Researcher: The target is a DUF4252 domain-containing protein from Flammeovirga: MKSKLFYAIALMCSLLLFNLSAQSQTKKEKKATLKQLKTKAVKDAKKQAKSLSKQGYTEIPGDLPMAMQLENSYYAKLAQDDMGNPKFFVVFQESKGESFAAAKQSAYQLCLNELATQIGSEIIGRIKTNLSNSESLNDSGSVNEVIGSYQNNVSARLGRTTPIMLLKKVDGGMTFISMSVKYPISEAERIVKDDLRKELAKKSDLQQDEIDGLLDIR

The starting binder is a nanobody: DVQLVESGGGLVQPGGSLRLSCAASGDSFFPIIMGWYRQAPGKQRELVATISLFGITNYADSVKGRFTISRDNAKNTVYLQMNSLRPEDTAVYYCNALVAPPLGSQTYYWGQGTLVTVSS

Computed backbone of the complex, before any changes:
């Protein structure tokens, strides 16, 4: 009896000490990895800025230097929430036009289209997977129509976004725009869930708990 | 371009173990999230486990306590230690990575898959 209790206590203490040591080692590794990545991001941003400058790209007057814009875009890609998921969609597009305004608007629209594509695959696609894994949902045809119609229009549901990188080049009478946009994934997820909750409640026979289960995309 | 190459699949008895590996290679990139998905015949591809750049893990409920994901950032390699294997773990296992290039959109890449069969 006493020897079994002593073994149990020793095992629990050993597991606790192992877990604490593993946590400390993991934090040290995270700091070293972050330092390496920040150093790499600065180096890569400077290299890309030189390459883009050789191509004739410049920042807009009053905007951050090109290398800092590239660095900020890179940091946005590295940002993670407490669960280790990316914080932002970061999209990049190039476009051209006969004027700065035309080229900028074209690049911005291409960025919104790319955001909609990523929302379609990363958020709406998971909802579709929940739907196909639901064996007995009544009214799955109406649900598919609601989701499909929403996906075709999701870019119009996004709020205003400001580019995190905006560069221009003028060559041969044309203006070229290089643009990156970041968008919070949590905001996109909130918008999609709120919109689909309303549409499914209105246009399908699903109960509220069925809708909530469908929209639970972990 | 980035390539993901899996290894370590095979035939194993119920209760056995396997260790899958997936190495990412390419020019000017780094994986933000790496993970494993699986697809059994006639089923949808499902998440098995993911691991963030800083080591934060996520597991499907069906594999918690039996599977362990880890990564070596110096080698851009992700591992899946699969213990206490069951016949329902039989599937093609796919490596997956969310990759950030210095200039451009972040993009998912997929490996070609490695077969794991759990059978007597």

Where does it sit?

Modeller: It lies across a largely helical surface and reaches a target strand at Val90 to Phe92. Numbered sequentially rather than by an antibody scheme, its CDR1 loop around position 30 meets target Leu37 and Leu78, CDR2 around 54 meets target Lys30 and Met83, and CDR3 around 103 runs past target Lys77 to the strand. These structures and all binding changes are computed predictions, not observations.

Researcher: Call the best design so far the template. How does a mutant with threonine in place of Ile56 and isoleucine in place of Leu103 compare with it?

Modeller: It probably underperforms. In the template, Ile56 rests on target Met83 and Gly84, and Leu103 sits among target Gln48, Leu52, Phe92 and Met165. The mutant cannot be placed reliably. Either added polarity at 56 or altered branching at 103 could be responsible.

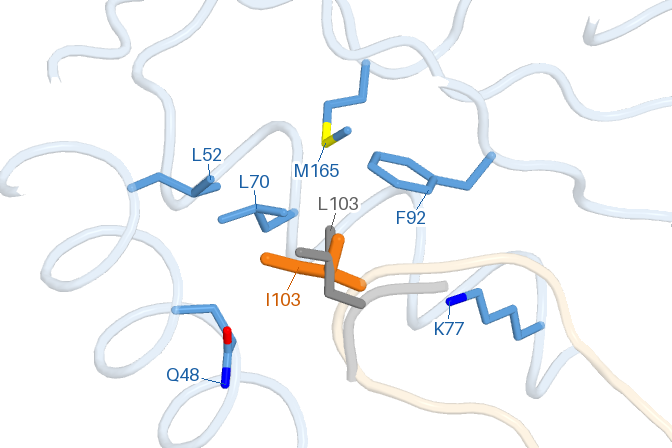
Isoleucine in place of Leu103, with the old side chain gray, the new one orange, and target residues including Leu52, Phe92 and Met165 blue. In every panel, a dashed line is a polar contact in that particular model; the text goes by what most predictions agree on, which may be fewer bonds.

Researcher: Do proline in place of Phe54 and valine in place of Ile56 make the binder stick better?

Modeller: No, predicted binding stays roughly where it was. Proline keeps target Lys30 and trades Thr33 and Leu34 for Gln80, while valine still covers target Met83 and Gly84. Binder Gln44 also picks up target Ser132. The smaller pair seems tolerated, but is not carried forward.

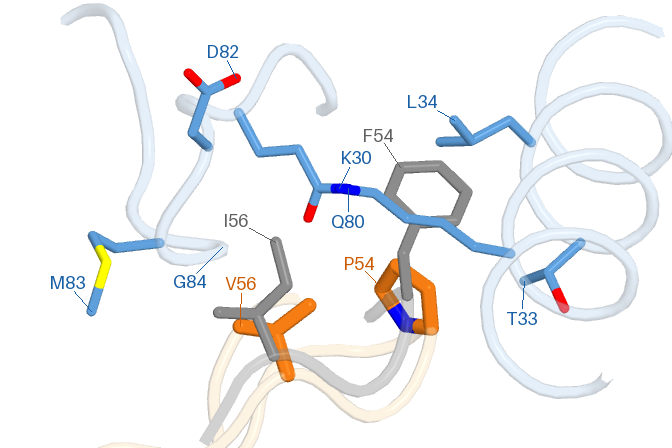
Proline in place of Phe54 and valine in place of Ile56, near target Lys30, Gln80 and Met83.

Researcher: Is leucine in place of Ser105 beneficial, detrimental or neutral?

Modeller: Strongly detrimental, by prediction. The serine hydrogen-bonds to the backbone of target Phe92, and with leucine no dependable binding arrangement emerges. Leucine lacks the hydroxyl and may be too bulky so close to the strand.

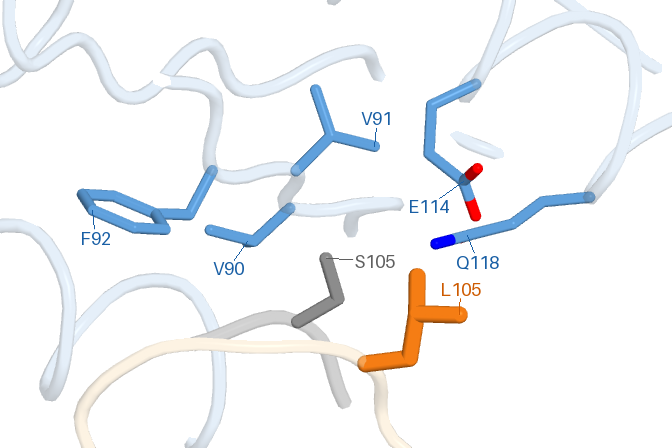
Leucine in place of Ser105, beside target Val91, Phe92 and Glu114.

Researcher: Could alanine in place of Gly104 boost affinity?

Modeller: No, modelled binding stays level, so glycine remains. The backbone hydrogen bond to target Lys77 survives the added methyl. Binder Ser105 gains contact with target Val91 and Glu114, and binder Gln106 bonds to the backbone of target Phe88. Neighbouring residues lose target Asp44 and Met165, which may offset those gains.

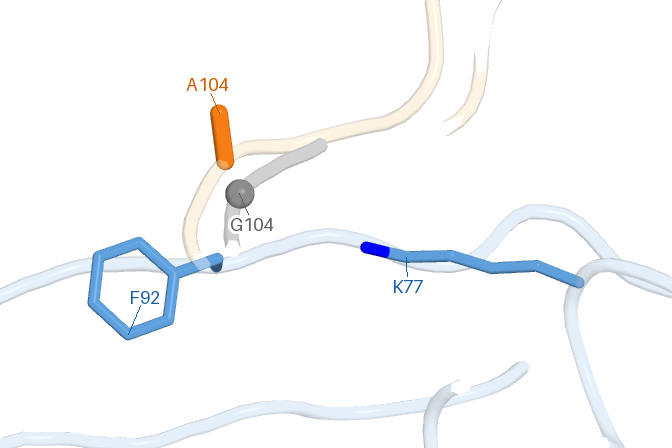
Alanine in place of Gly104, with target Lys77 and Phe92.

Researcher: With serine in place of Leu103, is binding tighter or looser?

Modeller: Far looser in the prediction, with no trustworthy placement. Leucine fills a mostly hydrophobic pocket lined by target Leu52, Phe92 and Met165, which a small polar serine would presumably leave empty.

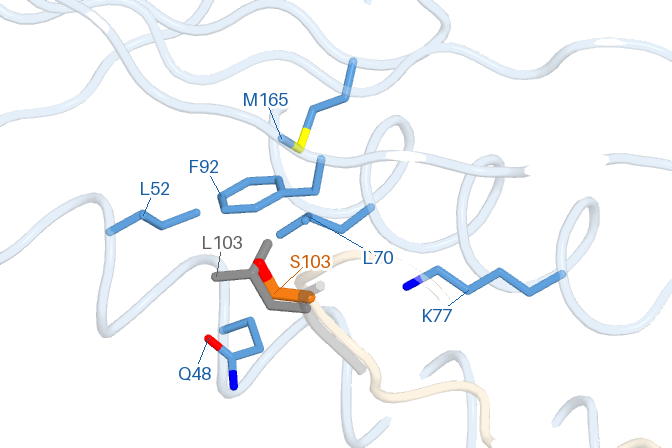
Serine in place of Leu103, among target Gln48, Leu52, Phe92 and Met165.

Researcher: Evaluate leucine in place of Phe54 together with isoleucine in place of Pro102.

Modeller: This mutant probably outperforms the template by a wide margin, and replaces it. Leu54 touches the same target residues as the phenylalanine. Ile102 keeps proline's contacts with target Asp44 and Tyr74 and adds Ala45, Gln48 and Leu70, while binder Ser28 now meets target Asp44. Fuller packing at 102 is a plausible reason, though the two mutations are not separated here.

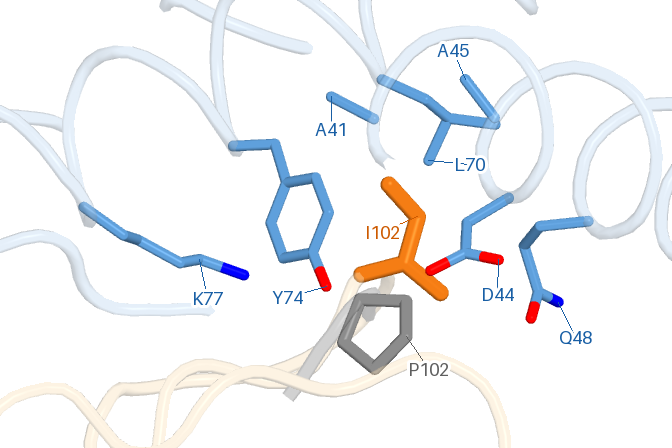
Isoleucine in place of Pro102, among target Asp44, Ala45, Gln48, Leu70 and Tyr74.

Researcher: Does valine in place of Ser105 improve this template's grip?

Modeller: No, predicted binding is much worse. Here the serine lies against target Val91 and hydrogen-bonds to both Glu114 and the Phe92 backbone. Valine's side chain can make neither bond, which may be why the mutant finds no convincing position.

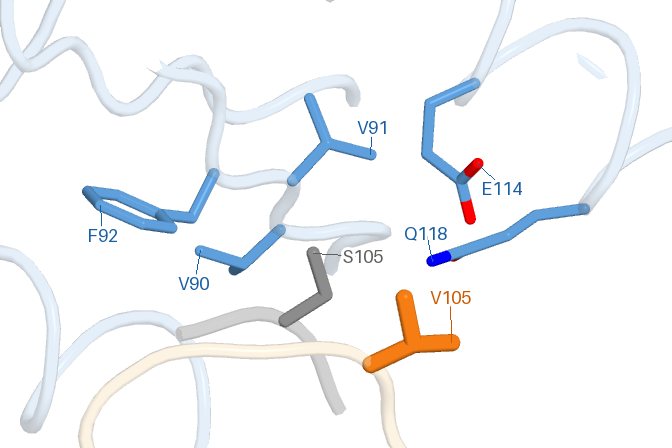
Valine in place of Ser105, beside target Val91, Phe92 and Glu114.

Researcher: Which label fits leucine in place of Ile102: beneficial, detrimental or neutral?

Modeller: Detrimental, with a large predicted loss. Leucine retains target Asp44, Gln48 and Tyr74 but misses Ala45 and Leu70. Binder Asp27 also loses a salt bridge to target Lys47, and binder Ser28 leaves Asp44. Since the side chains are isomers, shape seems decisive: isoleucine's branch near the backbone apparently suits this recess.

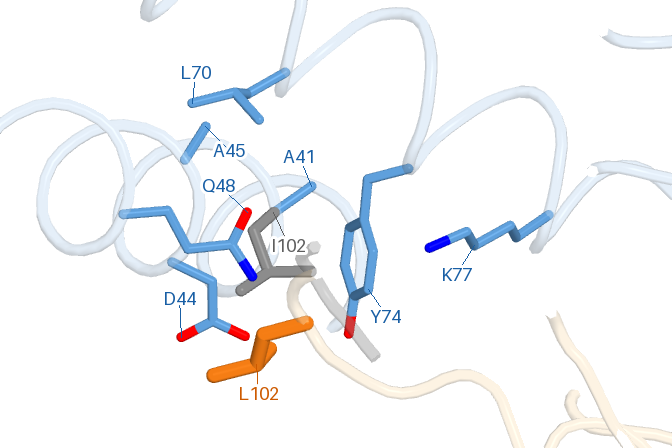
Leucine in place of Ile102, with target Ala45, Leu70 and Tyr74.

Researcher: Could tyrosine in place of Leu54 strengthen binding?

Modeller: No, it is expected to stay level, and leucine is kept. Tyrosine touches target Lys30 and Thr33 but not Leu34, while binder Leu53 gains target Thr33 and Gln80. Position 54 appears to accept quite different side chains.

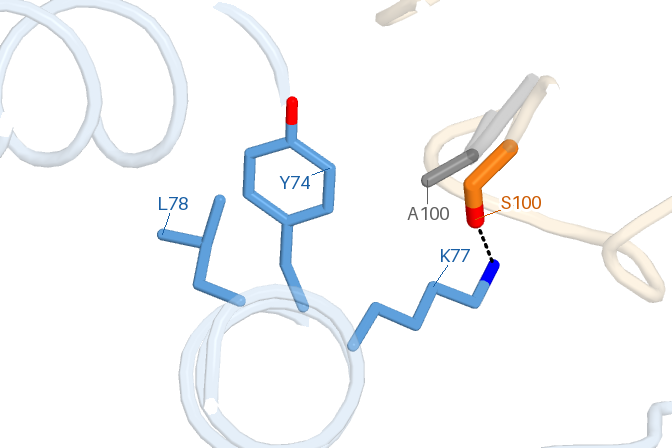
Alanine's position 100 with serine in place of Ala100, near target Tyr74, Lys77 and Leu78.

Researcher: Serine in place of Ala100 comes just before that tyrosine mutant in the series, on the same template. Does it bind more tightly or more loosely?

Modeller: Much more loosely, as modelled. Alanine's methyl rests against target Lys77, and the serine mutant has no reliable placement. A hydroxyl may be costly to bury against the lysine's hydrocarbon stem. The tyrosine at 54 also adds a hydroxyl, without that predicted penalty, so the surroundings seem to set the cost.

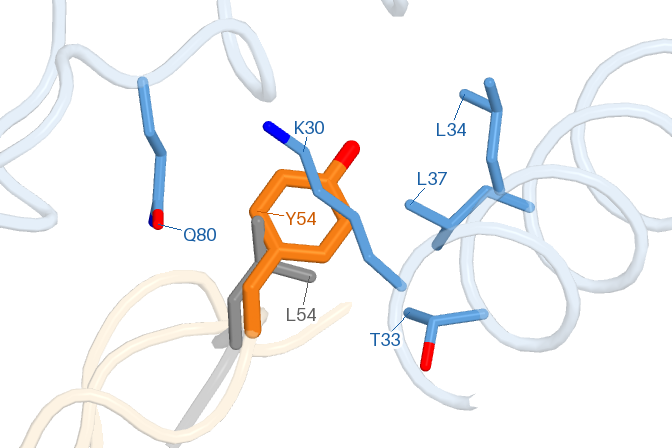
Tyrosine in place of Leu54, near target Lys30, Thr33 and Leu34.

Researcher: How do tryptophan in place of Phe29 and phenylalanine in place of Pro101 affect the binder?

Modeller: It probably underperforms the template. Phe29 only grazes the target, and tryptophan makes no lasting contact. Phe101 keeps the backbone bond to target Lys77, which binder Ile32 now touches too. However, CDR1 loses its salt bridge to target Lys47 and contacts with Asp44 and Lys40. Either larger ring might be displacing that loop.

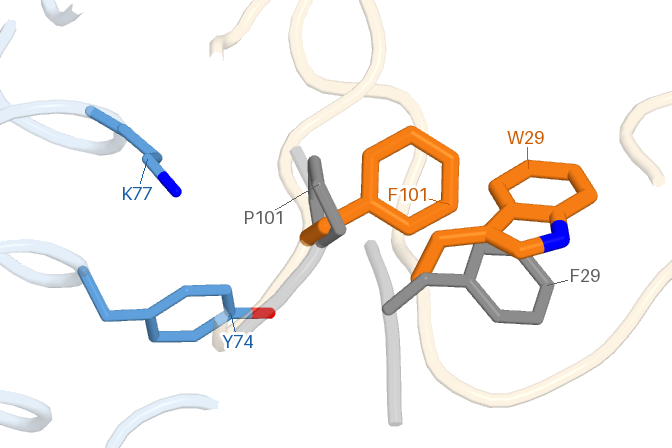
Phenylalanine in place of Pro101 and tryptophan in place of Phe29, with target Tyr74 and Lys77.

Researcher: Do asparagine in place of Ser28 and asparagine in place of Leu103 make it stick better?

Modeller: No, computed binding is far worse, and the bound arrangement becomes uncertain. Ser28 touches target Asp44 in the template, while Leu103 occupies the hydrophobic pocket. A polar amide in that pocket is the likelier problem, given serine's result there, but position 28 may contribute.

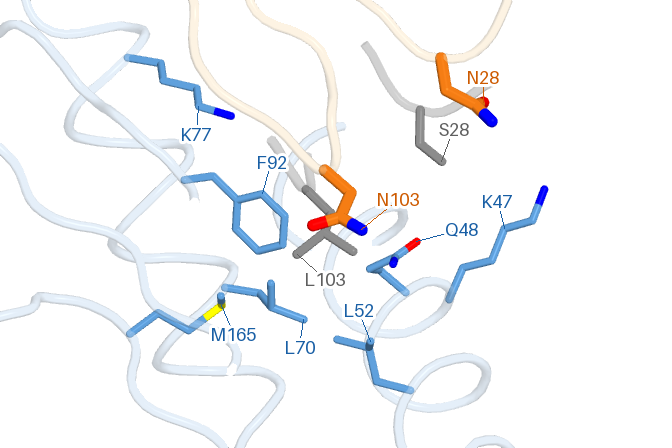
Asparagine in place of both Leu103 and Ser28, with target Lys47, Leu52, Phe92 and Met165.

Researcher: Choose a label for phenylalanine in place of both Leu53 and Ser105.

Modeller: Heavily detrimental, by prediction. Phe53 keeps target Leu37 and adds Leu78 and Gln80, and binder Ser52 gains a hydrogen bond to that glutamine. Phe105 touches target Val91 and Glu114 but loses serine's hydrogen bonds, and CDR1 contacts with target Lys40, Asp44 and Lys47 are lost. This fits a need for the hydroxyl at 105, without isolating it.

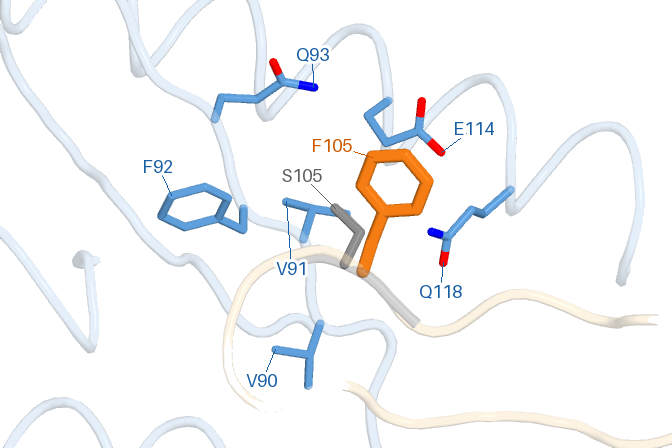
Phenylalanine in place of Ser105, beside target Val91, Phe92 and Glu114.

Researcher: Could valine in place of Gln106 raise affinity?

Modeller: Yes, predicted binding improves, and this becomes the template. Glutamine hydrogen-bonds to the backbone of target Lys77 and Val90. Valine still leans on Lys77, but uses its own backbone to bond with the Val90 backbone and target Gln118. Its preference for extended conformations may help it pair with the strand. Binder Ile102 also gains a backbone bond to target Lys77, and binder Leu53 reaches target Gln80.

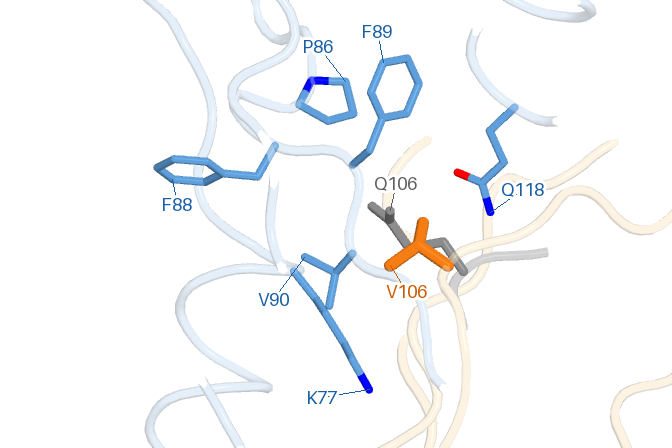
Valine in place of Gln106, with target Lys77, Val90 and Gln118.

Researcher: Does glutamate in place of Phe29 tighten or loosen binding?

Modeller: It is predicted to loosen it greatly. In this template, the Phe29 backbone hydrogen-bonds to target Lys40 and Tyr74, whereas glutamate merely brushes Lys40. Binder Ile102 loses target Leu70, and binder Leu53 loses target Gln80. The ring may support the loop's shape, though the contacts do not establish that.

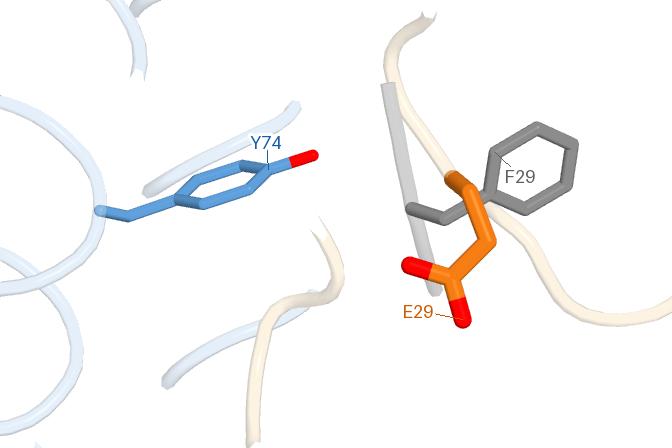
Glutamate in place of Phe29, near target Tyr74.

Researcher: How does isoleucine in place of Phe30 compare with the template?

Modeller: It probably outperforms it, and is carried forward. Isoleucine keeps target Leu37, Lys40 and Leu78, and exchanges a backbone bond to target Tyr74 for packing against it. Binder Phe29 loses its bond to Lys40, and binder Leu53 its contact with target Gln80. A compact branched side chain may fit this hydrophobic patch well enough to outweigh those losses.

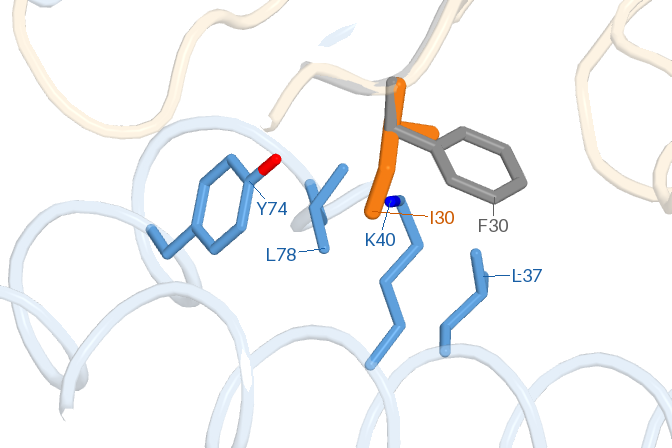
Isoleucine in place of Phe30, among target Leu37, Lys40, Tyr74 and Leu78.

Researcher: Does proline in place of Leu53 help the binder stick?

Modeller: No, modelled binding falls sharply. Leucine covers target Leu37, while proline meets target Gln80 instead. New backbone bonds from binder Ile30 and Ala100 to target Tyr74 do not compensate. The lost hydrophobic contact, or proline's constraint on the loop, could explain it.

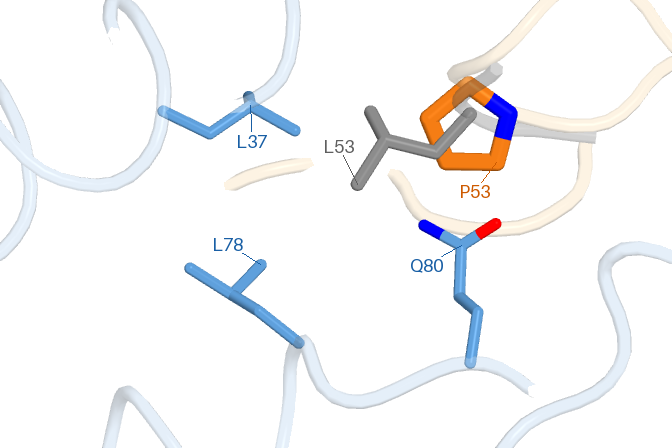
Proline in place of Leu53, near target Leu37, Leu78 and Gln80.

Researcher: Is leucine in place of Ser28 beneficial, detrimental or neutral?

Modeller: Neutral in the prediction, so serine stays. Leucine keeps target Asp44 and adds Lys47, and binder Phe29 regains its bond to target Lys40. Meanwhile, binder Ser105 loses target Val91, and binder Val106 its bond to target Gln118. The changes appear to cancel.

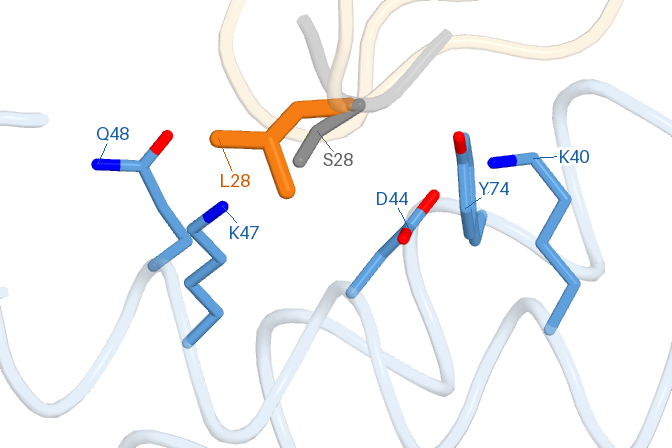
Leucine in place of Ser28, near target Lys40, Asp44 and Lys47.

Researcher: Which design is best overall?

Modeller: The one with isoleucine in place of Phe30, leucine in place of Phe54, isoleucine in place of Pro102 and valine in place of Gln106. It is predicted to bind far better than the start, with a confidently modelled interface.

Its sequence is: DVQLVESGGGLVQPGGSLRLSCAASGDSFIPIIMGWYRQAPGKQRELVATISLLGITNYADSVKGRFTISRDNAKNTVYLQMNSLRPEDTAVYYCNALVAPILGSVTYYWGQGTLVTVSS

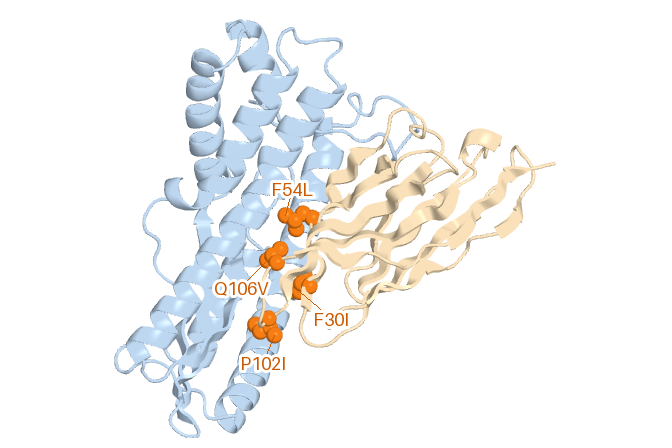
The whole final complex, with the target pale blue, the binder pale orange, and side chains that differ from the start as orange spheres.

Researcher: What does this target want from a binder?

Modeller: The predictions favor a CDR3 that combines closely fitted hydrophobic side chains with hydrogen bonds along the strand. That means Ile102 reaching target Ala45 and Leu70, Leu103 in the pocket at target Leu52, Phe92 and Met165, Ser105 bonding to target Phe92 and Glu114, and Val106 pairing with target Val90. Binder Ala100 and the loop's backbone hold target Lys77.

In the other loops, they favor aliphatic Ile30 and Leu53 around target Leu37, with binder Phe29 retained. Binder position 54 looks permissive, and leucine at 28 or alanine at 104 changes little.

They argue against polar side chains at binder positions 100 and 103, hydrophobic replacements for Ser105, glutamate at 29 and proline at 53. At 102, hydrophobicity alone appears insufficient, since even leucine is predicted to fit far worse than isoleucine.